# Mutating a minibinder against cytochrome C

The target was cytochrome C from a Gammaproteobacteria bacterium.

Target sequence: MKKYFFIYFLILFFQSSYIEASANYDAGKSKAQTCIACHGVNGNSTNKMYPKLAGQYKDYLVYVLQEYKSGNRKNAIMNGFASNLTEQDINDLSLYFSKQKGLEVLPSK

Starting binder: SEFDVDLSEEELERLAQPKSIDDLIEMAEKLADYLSEDIREQLMEALEEAREKGMSIEEFMEDLEEEGDGWIIEAIYQLLFIARKPYREALQ

Folding the sequences together gives this model.
Amino acid sequence: MKKYFFIYFLILFFQSSYIEASANYDAGKSKAQTCIACHGVNGNSTNKMYPKLAGQYKDYLVYVLQEYKSGNRKNAIMNGFASNLTEQDINDLSLYFSKQKGLEVLPSK
Amino acid sequence: SEFDVDLSEEELERLAQPKSIDDLIEMAEKLADYLSEDIREQLMEALEEAREKGMSIEEFMEDLEEEGDGWIIEAIYQLLFIARKPYREALQ
Repeated sequence: MKKYFFIYFLILFFQSSYIEASANYDAGKSKAQTCIACHGVNGNSTNKMYPKLAGQYKDYLVYVLQEYKSGNRKNAIMNGFASNLTEQDINDLSLYFSKQKGLEVLPSK
Repeated sequence: SEFDVDLSEEELERLAQPKSIDDLIEMAEKLADYLSEDIREQLMEALEEAREKGMSIEEFMEDLEEEGDGWIIEAIYQLLFIARKPYREALQ
């Protein structure tokens, strides 16, 4: 009984740190500088080797960066970049690029 | 809504597990609105060529990686993401 109270008390403490930070556009813009070397200004790659990020669906960008970070999707360059990203970085970058003009026919939500 | 979301759950589950180039073609055709017109045209051309050559999905993806066709590779990953049930709800 006392052991259960202690466990629930610890869970509550950890849950108070679970407040999800919103994605931040300006932070994403600042962090995006290392991405544009390959993916082009604003994510508008003109090199077919590097996908366009501009206007891509935000939740897809979050997903794919997480896949590179975990190693579930393999690309030596992107795995290296993604391994250093925090979850906050991923959300900020994904919001920033999703708001750029490029992939114009993506459905809006 | 302008989205083409009027696929049954059974159709989406089938599209999420393509087993042949014909399955990828069906996925690309049914989810076409999620791709820009230029990327869609390139993807369809590549898929039709792969079908004519009798390629497996694995051979096709390997050829795309070797040729550096990052735009086409990304289109396929994006459509698979959209077709998979847990992530379709995030798109709504």

All structures and binding effects described here were computed, not measured.

## Mutant 1

The first mutant combined F3N, E37D, E74D and Y87F. In binder helix 5, Glu74 lay against target Pro51, hydrogen-bonded to Tyr60 and formed a salt bridge with Arg73. Binder Phe3 touched target Ser108; the other two sites had no steady partners.

The result was a large predicted loss, with no reliable binding pose. Aspartate keeps the charge but may be too short to bridge the same partners, though the other mutations could have contributed.

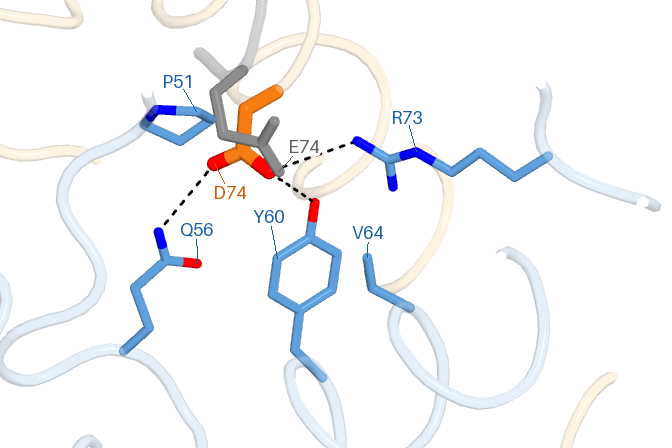
E74D, with the old side chain in gray, the new in orange, and target residues including Pro51, Tyr60 and Arg73 in blue. These views use one predicted model apiece and draw its polar contacts as dashes; the text counts only contacts that most of the models share.

## Mutant 2

F3V, Y34M and Q92R replaced binder Phe3, which rested on target Ser108, binder Tyr34, which grazed target Leu106, and the free terminal glutamine.

The calculation strongly disfavored them. Binder Val3 and Met34 found no steady partners, and Arg92 only brushed target Asp59. The lost aromatic rings may have supported this edge of the interface.

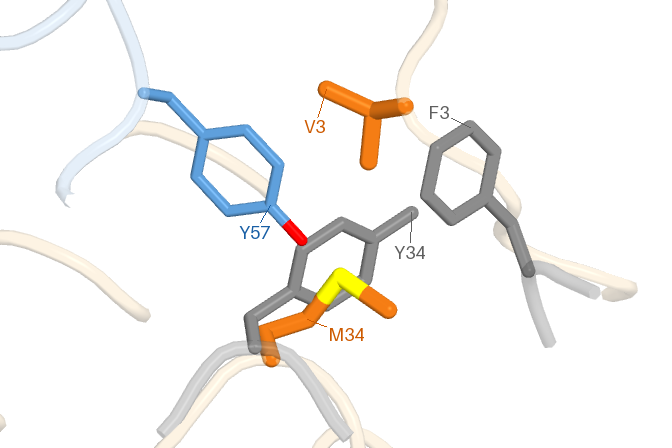
F3V and Y34M near target Tyr57, with the old binder overlaid on the new pose.

## Mutant 3

Next came F3Y, W71D and Y77R. Binder Trp71 spread across the target loop from Thr46 to Lys52, hydrogen-bonding to its backbone. Binder Phe3 and Tyr77 touched target Ser108 and Arg73, respectively.

The predicted effect was strongly negative. In a shifted pose, binder Asp71 paired with target Lys52, and binder Tyr3 met target Tyr57. The new arginine sat close to target Arg73, making charge repulsion a plausible cause.

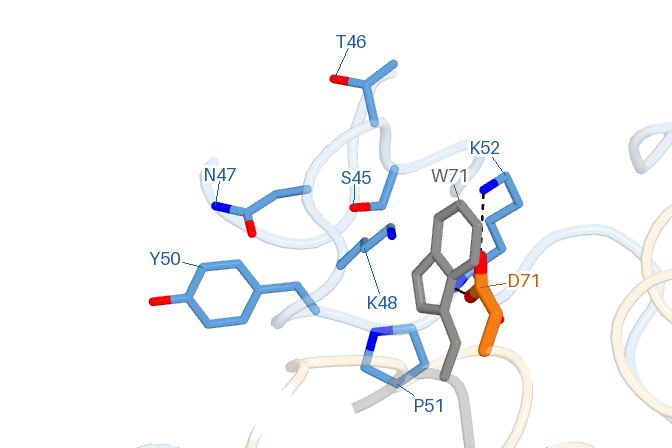
W71D beside target Asn47, Lys48, Pro51 and Lys52.

## Mutant 4

Y34R, E74L and Y77S removed a light contact with target Leu106, the glutamate linking target Tyr60 and Arg73, and the ring lying against that arginine.

This set was computed to be highly unfavorable, and the binder could not be placed with confidence. Leucine cannot form a salt bridge and serine offers little surface, so target Arg73 probably lost both partners.

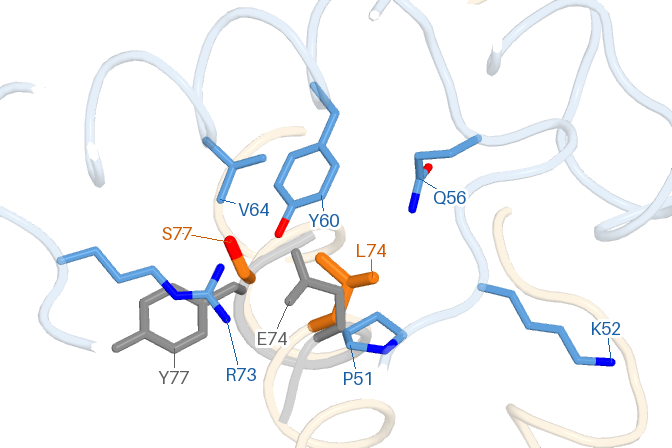
E74L and Y77S overlaid on the earlier pose, near target Tyr60 and Arg73.

## Mutant 5

Here E74Y replaced the same bridging glutamate, alongside Q42I, D69N and I73V. Binder Gln42 and Asp69 had skimmed target Lys48, and binder Ile73 had skimmed target Arg73.

The mutations were predicted to destabilize the complex severely, leaving no dependable pose. Tyrosine can hydrogen-bond, but a bulky neutral ring is probably a poor substitute for a carboxylate facing arginine.

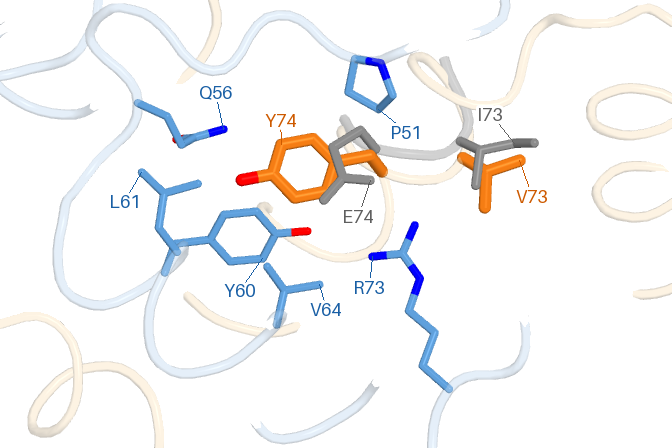
E74Y and I73V superimposed on the earlier pose, with target Pro51, Tyr60 and Arg73.

## Mutant 6

F3Y, I39M and E74V altered the ring on target Ser108, a faint contact with target Leu103 and, again, the bridging glutamate.

A large predicted loss followed, and the pose was uncertain. Valine has neither glutamate's reach nor its charge. Binder position 74 was never mutated alone, but the recurring pattern suggested that both mattered.

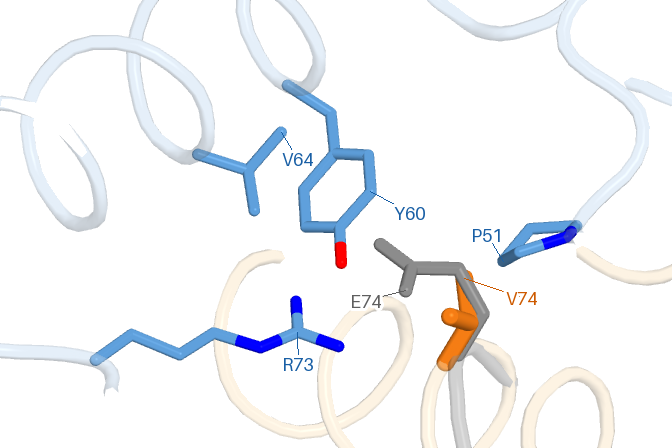
E74V placed on the earlier pose, among target Pro51, Tyr60, Val64 and Arg73.

## Mutant 7

This mutant carried F3Y, D33P, Y34F and Q78L. In binder helix 5, Gln78 hydrogen-bonded to target Gln56 and leaned on Tyr60. Binder Phe3 touched target Ser108; in binder helix 2, Asp33 was unengaged and Tyr34 grazed target Leu106.

The calculation favored the set, which became the incumbent. Binder Leu78 nestled against target Tyr57 and Tyr60. Binder Tyr3, Pro33 and Phe34 all reached target Leu106, with the phenylalanine also meeting Tyr57. Together they probably matched this hydrophobic patch better.

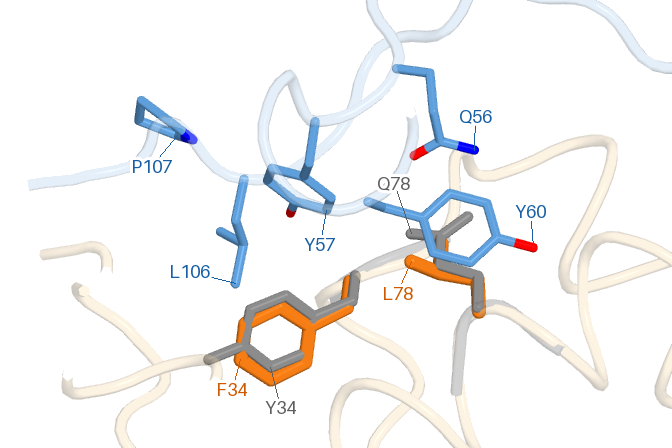
Q78L and Y34F with target Gln56, Tyr57, Tyr60 and Leu106.

## Mutant 8

E2P, G70A and W71D followed. Binder Glu2 had no steady partner. Early in binder helix 5, Gly70 made a backbone hydrogen bond to target Lys48, and binder Trp71 covered the surrounding loop.

A predicted gain made this the incumbent. Binder Ala70 kept the backbone bond and added contacts with target Met49, Tyr50 and Pro51, suggesting that its methyl filled a small hollow. Binder Asp71 engaged both the charge and the backbone of target Lys52, while binder Pro2 met target Ser108. W71D was thus compatible with a gain, despite its presence in mutant 3.

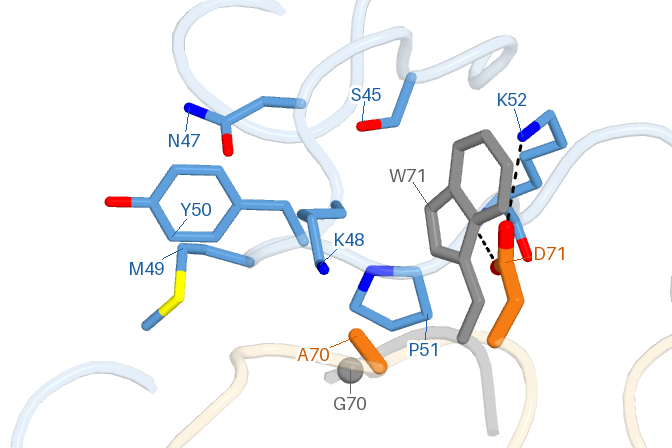
W71D and G70A along the target loop from Lys48 to Lys52.

## Mutant 9

Y3F, I39K, G68Q and A70E were tried together. Binder Tyr3 now rested on target Tyr57, and binder Ile39 on target Leu103. Binder Gly68 brushed the target loop that held the new alanine.

They were strongly disfavored by the calculation, with no trustworthy pose. Putting long, charged side chains into nonpolar contacts was a likely cost, particularly in the alanine's small space.

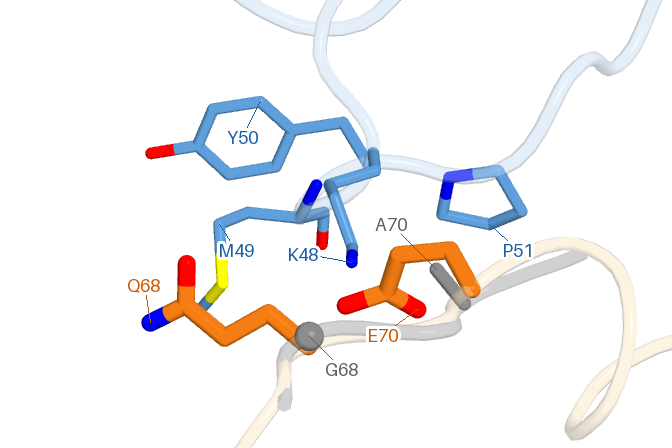
A70E and G68Q overlaid on the earlier pose, beside target Lys48 through Pro51.

## Mutant 10

F34M, E67D and D71E changed the binder residues that contacted target Tyr57, Lys48 and Lys52, respectively.

The predicted effect was sharply negative. Yet each replacement kept its partner, and binder Glu71 retained the salt bridge. Binder Pro2 and Ser36 did slip off target Ser108 and Glu104, but the contacts did not explain so large a loss.

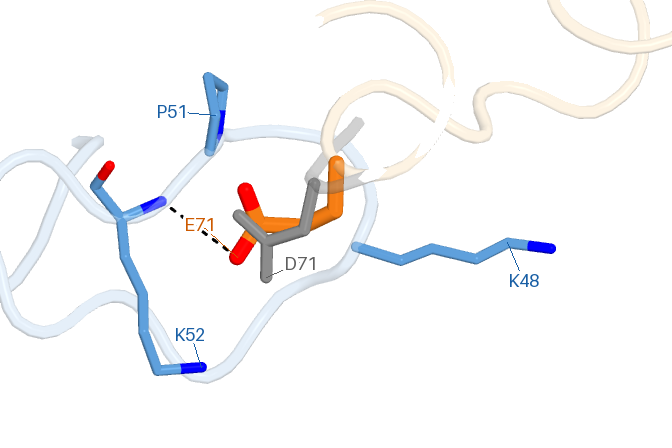
D71E next to target Lys48, Pro51 and Lys52.

## Mutant 11

E67N, I73V and L78W involved a backbone hydrogen bond to target Lys48, a glancing contact with target Arg73, and the leucine against target Tyr57 and Tyr60.

The combination was computed to be unfavorable. Binder Asn67 lost contact, while binder Trp78 kept both tyrosines and reached target Leu106. The pose shifted, perhaps to accommodate the larger ring.

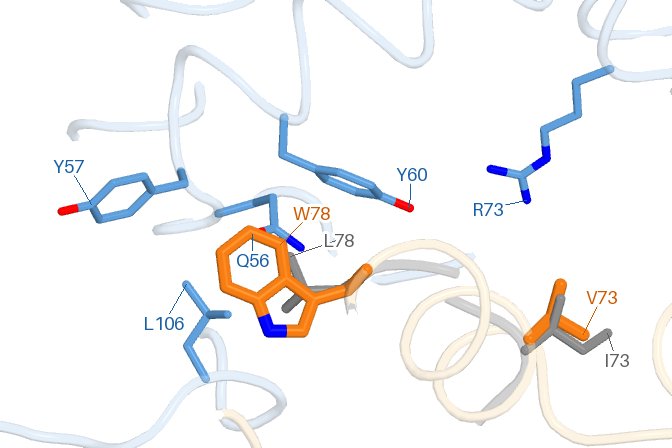
L78W and I73V with target Tyr57, Tyr60, Arg73 and Leu106.

## Mutant 12

Y3H, E67Q and G68Y replaced the tyrosine on target Tyr57, the glutamate whose backbone bonded to target Lys48, and the glycine skirting target Lys48 and Met49.

The calculation returned a large predicted loss and no convincing pose. Histidine may have packed less well, or a ring in place of glycine may have disturbed the turn into binder helix 5.

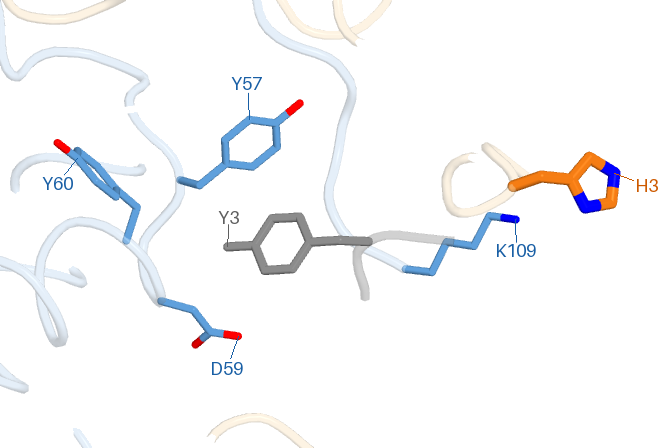
Y3H superimposed on the earlier pose, near target Tyr57, Asp59 and Lys109.

## Mutant 13

Of the sites changed by S20N, F81Y and P86V, only binder Phe81 steadily touched the target, lying against its helical residues Asp59, Tyr60 and Tyr63.

The mutations were predicted to stabilize the complex and were carried forward. Binder Tyr81 preserved the packing and added a hydrogen bond to target Asp59, which also gained one from binder Tyr3. The added hydroxyl was a plausible contributor, though it was not tested alone.

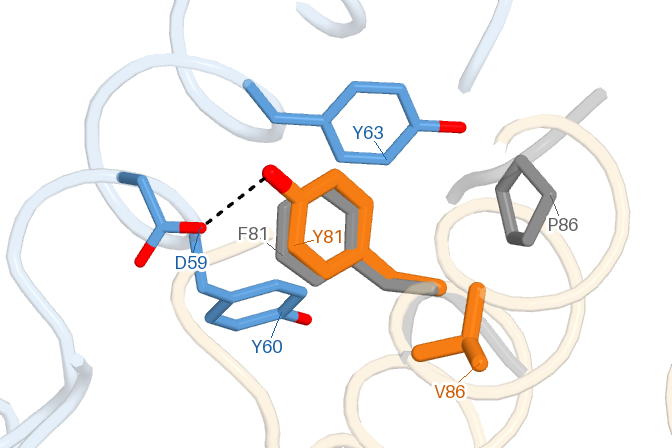
F81Y and P86V with target Asp59, Tyr60 and Tyr63.

## Mutant 14

P2E, D71W and Y81F restored starting residues. The outgoing proline touched target Ser108 and Lys109, the aspartate paired with target Lys52, and the tyrosine bonded to target Asp59.

The predicted effect was about neutral, so the incumbent stayed. Binder Phe81 lost the hydrogen bond, and binder Glu2 approached the like charge of target Asp59. Binder Trp71 regained its broad loop contacts, which may have compensated; alternatively, each effect was small.

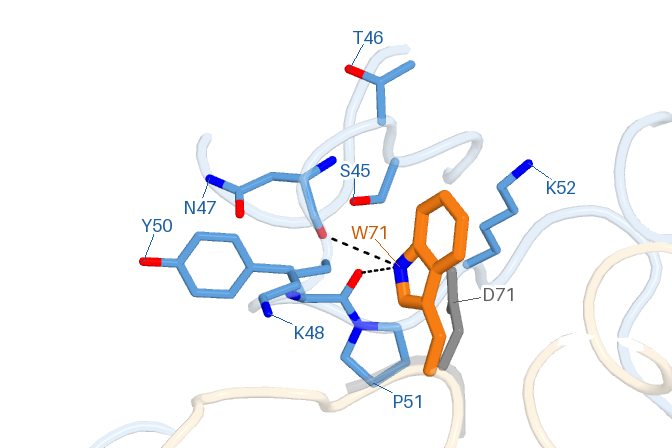
D71W against the target loop from Ser45 to Lys52.

## Mutant 15

P33D, A70G and L78N replaced the proline grazing target Leu106, the alanine against target Met49 through Pro51, and the leucine on target Tyr57 and Tyr60.

The calculation disfavored this mutant. Binder Gly70 kept its backbone bond but lost the packing. Binder Asn78 hydrogen-bonded to target Gln56 and Tyr60 but left Tyr57, which binder Asp33 scarcely reached. The new polar bonds apparently did not repay the lost nonpolar contact.

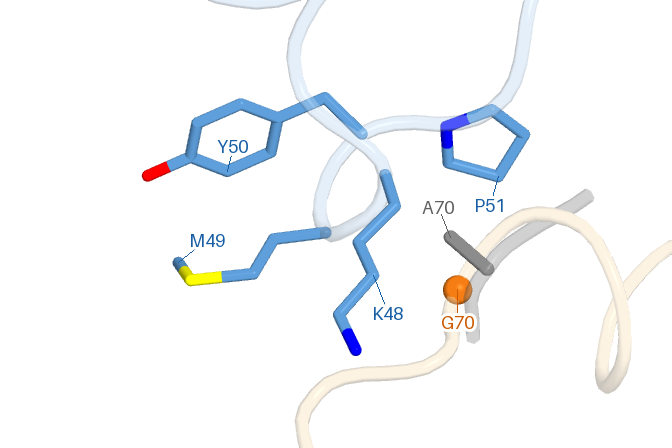
A70G beside target Lys48, Met49, Tyr50 and Pro51.

## Mutant 16

Next were P2Y, F34Y and G68R. The proline contacted target Ser108 and Lys109, the phenylalanine lay on target Tyr57, and the glycine skimmed target Lys48 and Met49.

Predicted binding was essentially unchanged, and the incumbent remained. Binder Tyr2 kept the backbone bond to target Lys109, binder Tyr34 added target Leu106, and binder Arg68 leaned on target Met49. These sites seemed to have room for larger side chains.

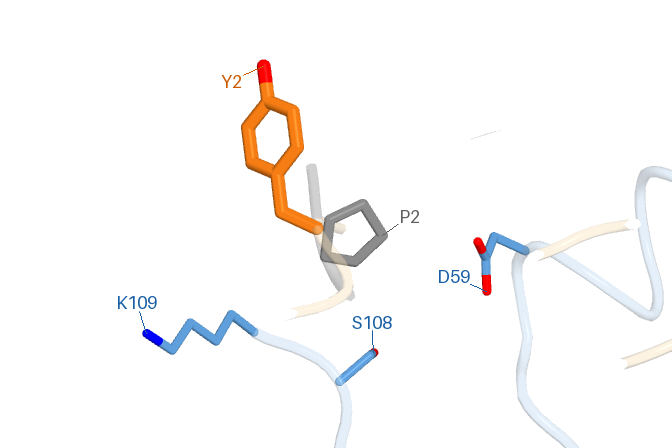
P2Y near target Asp59, Ser108 and Lys109.

## Mutant 17

P33L and L35V changed marginal contacts with target Leu106 and Val105, while D69Q and D71V replaced the aspartates paired with target Lys48 and Lys52.

The outcome was a predicted loss. Binder Leu33 and Val71 settled against target Leu106 and Lys48, respectively, but both salt bridges vanished, and binder Ala70 left target Tyr50 and Pro51. The acids had probably helped seat the helix on this loop.

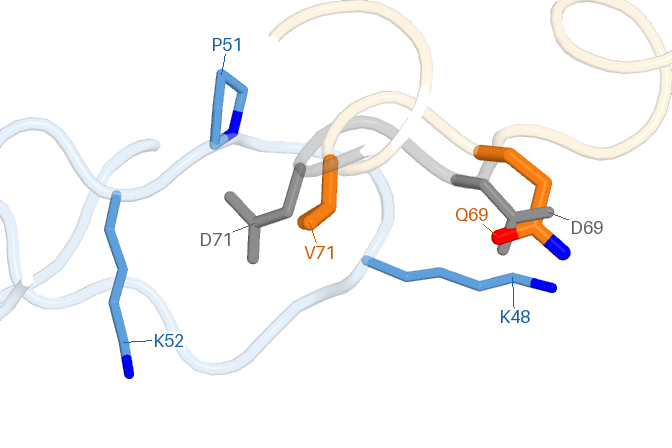
D71V and D69Q with target Lys48, Pro51 and Lys52.

## Mutant 18

L15F, L35I and E67R changed a leucine with no steady partner, another grazing target Val105, and a glutamate now only brushing target Lys48.

The computed effect was negligible, and the mutations were not kept. The replacements stayed just as peripheral, which may explain why even a charge reversal was tolerated.

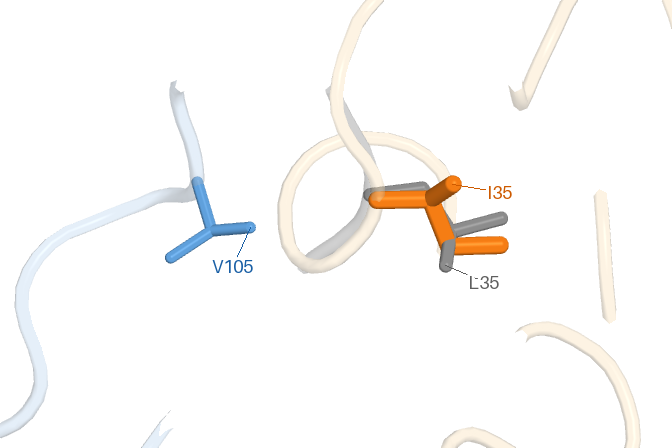
L35I beside target Val105.

## What the predictions favor

Mutant 13 was the best design overall, with a confident pose and a large predicted gain over the start. It carried E2P, F3Y, S20N, D33P, Y34F, G70A, W71D, Q78L, F81Y and P86V.

Final binder: SPYDVDLSEEELERLAQPKNIDDLIEMAEKLAPFLSEDIREQLMEALEEAREKGMSIEEFMEDLEEEGDADIIEAIYLLLYIARKVYREALQ

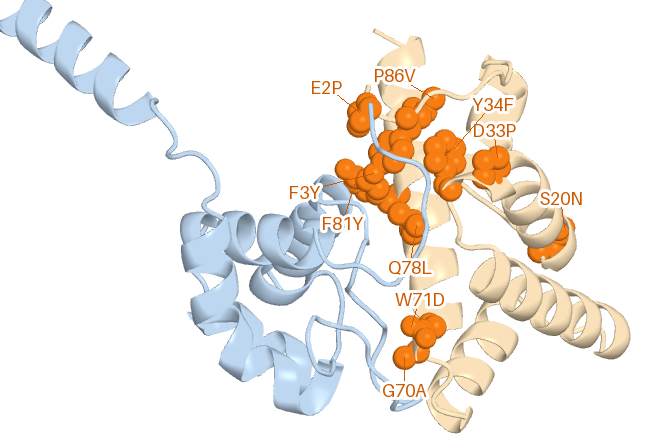
The final complex, with the target pale blue, the binder pale orange and side chains that differ from the start as orange spheres.

Because mutations came in groups, preferences at single positions remain inferences. Binder helix 5 carried most of the modelled interface, and the clearest preference was for its Glu74, long and charged enough to link target Tyr60 and Arg73, with binder Tyr77 alongside.

Against the target's lysine-bearing loop, the predictions favored a small binder Ala70 flanked by Asp69 and Asp71, although tryptophan also served at 71. The target's tyrosine-rich surface suited binder Leu78 and aromatic rings at binder positions 3, 34 and 81, with tyrosines at 3 and 81 able to hydrogen-bond to target Asp59.

The predictions argued against shortening or neutralizing binder Glu74, placing a positive charge beside target Arg73, removing both acids facing the target lysines, or putting charged side chains into snug nonpolar contacts.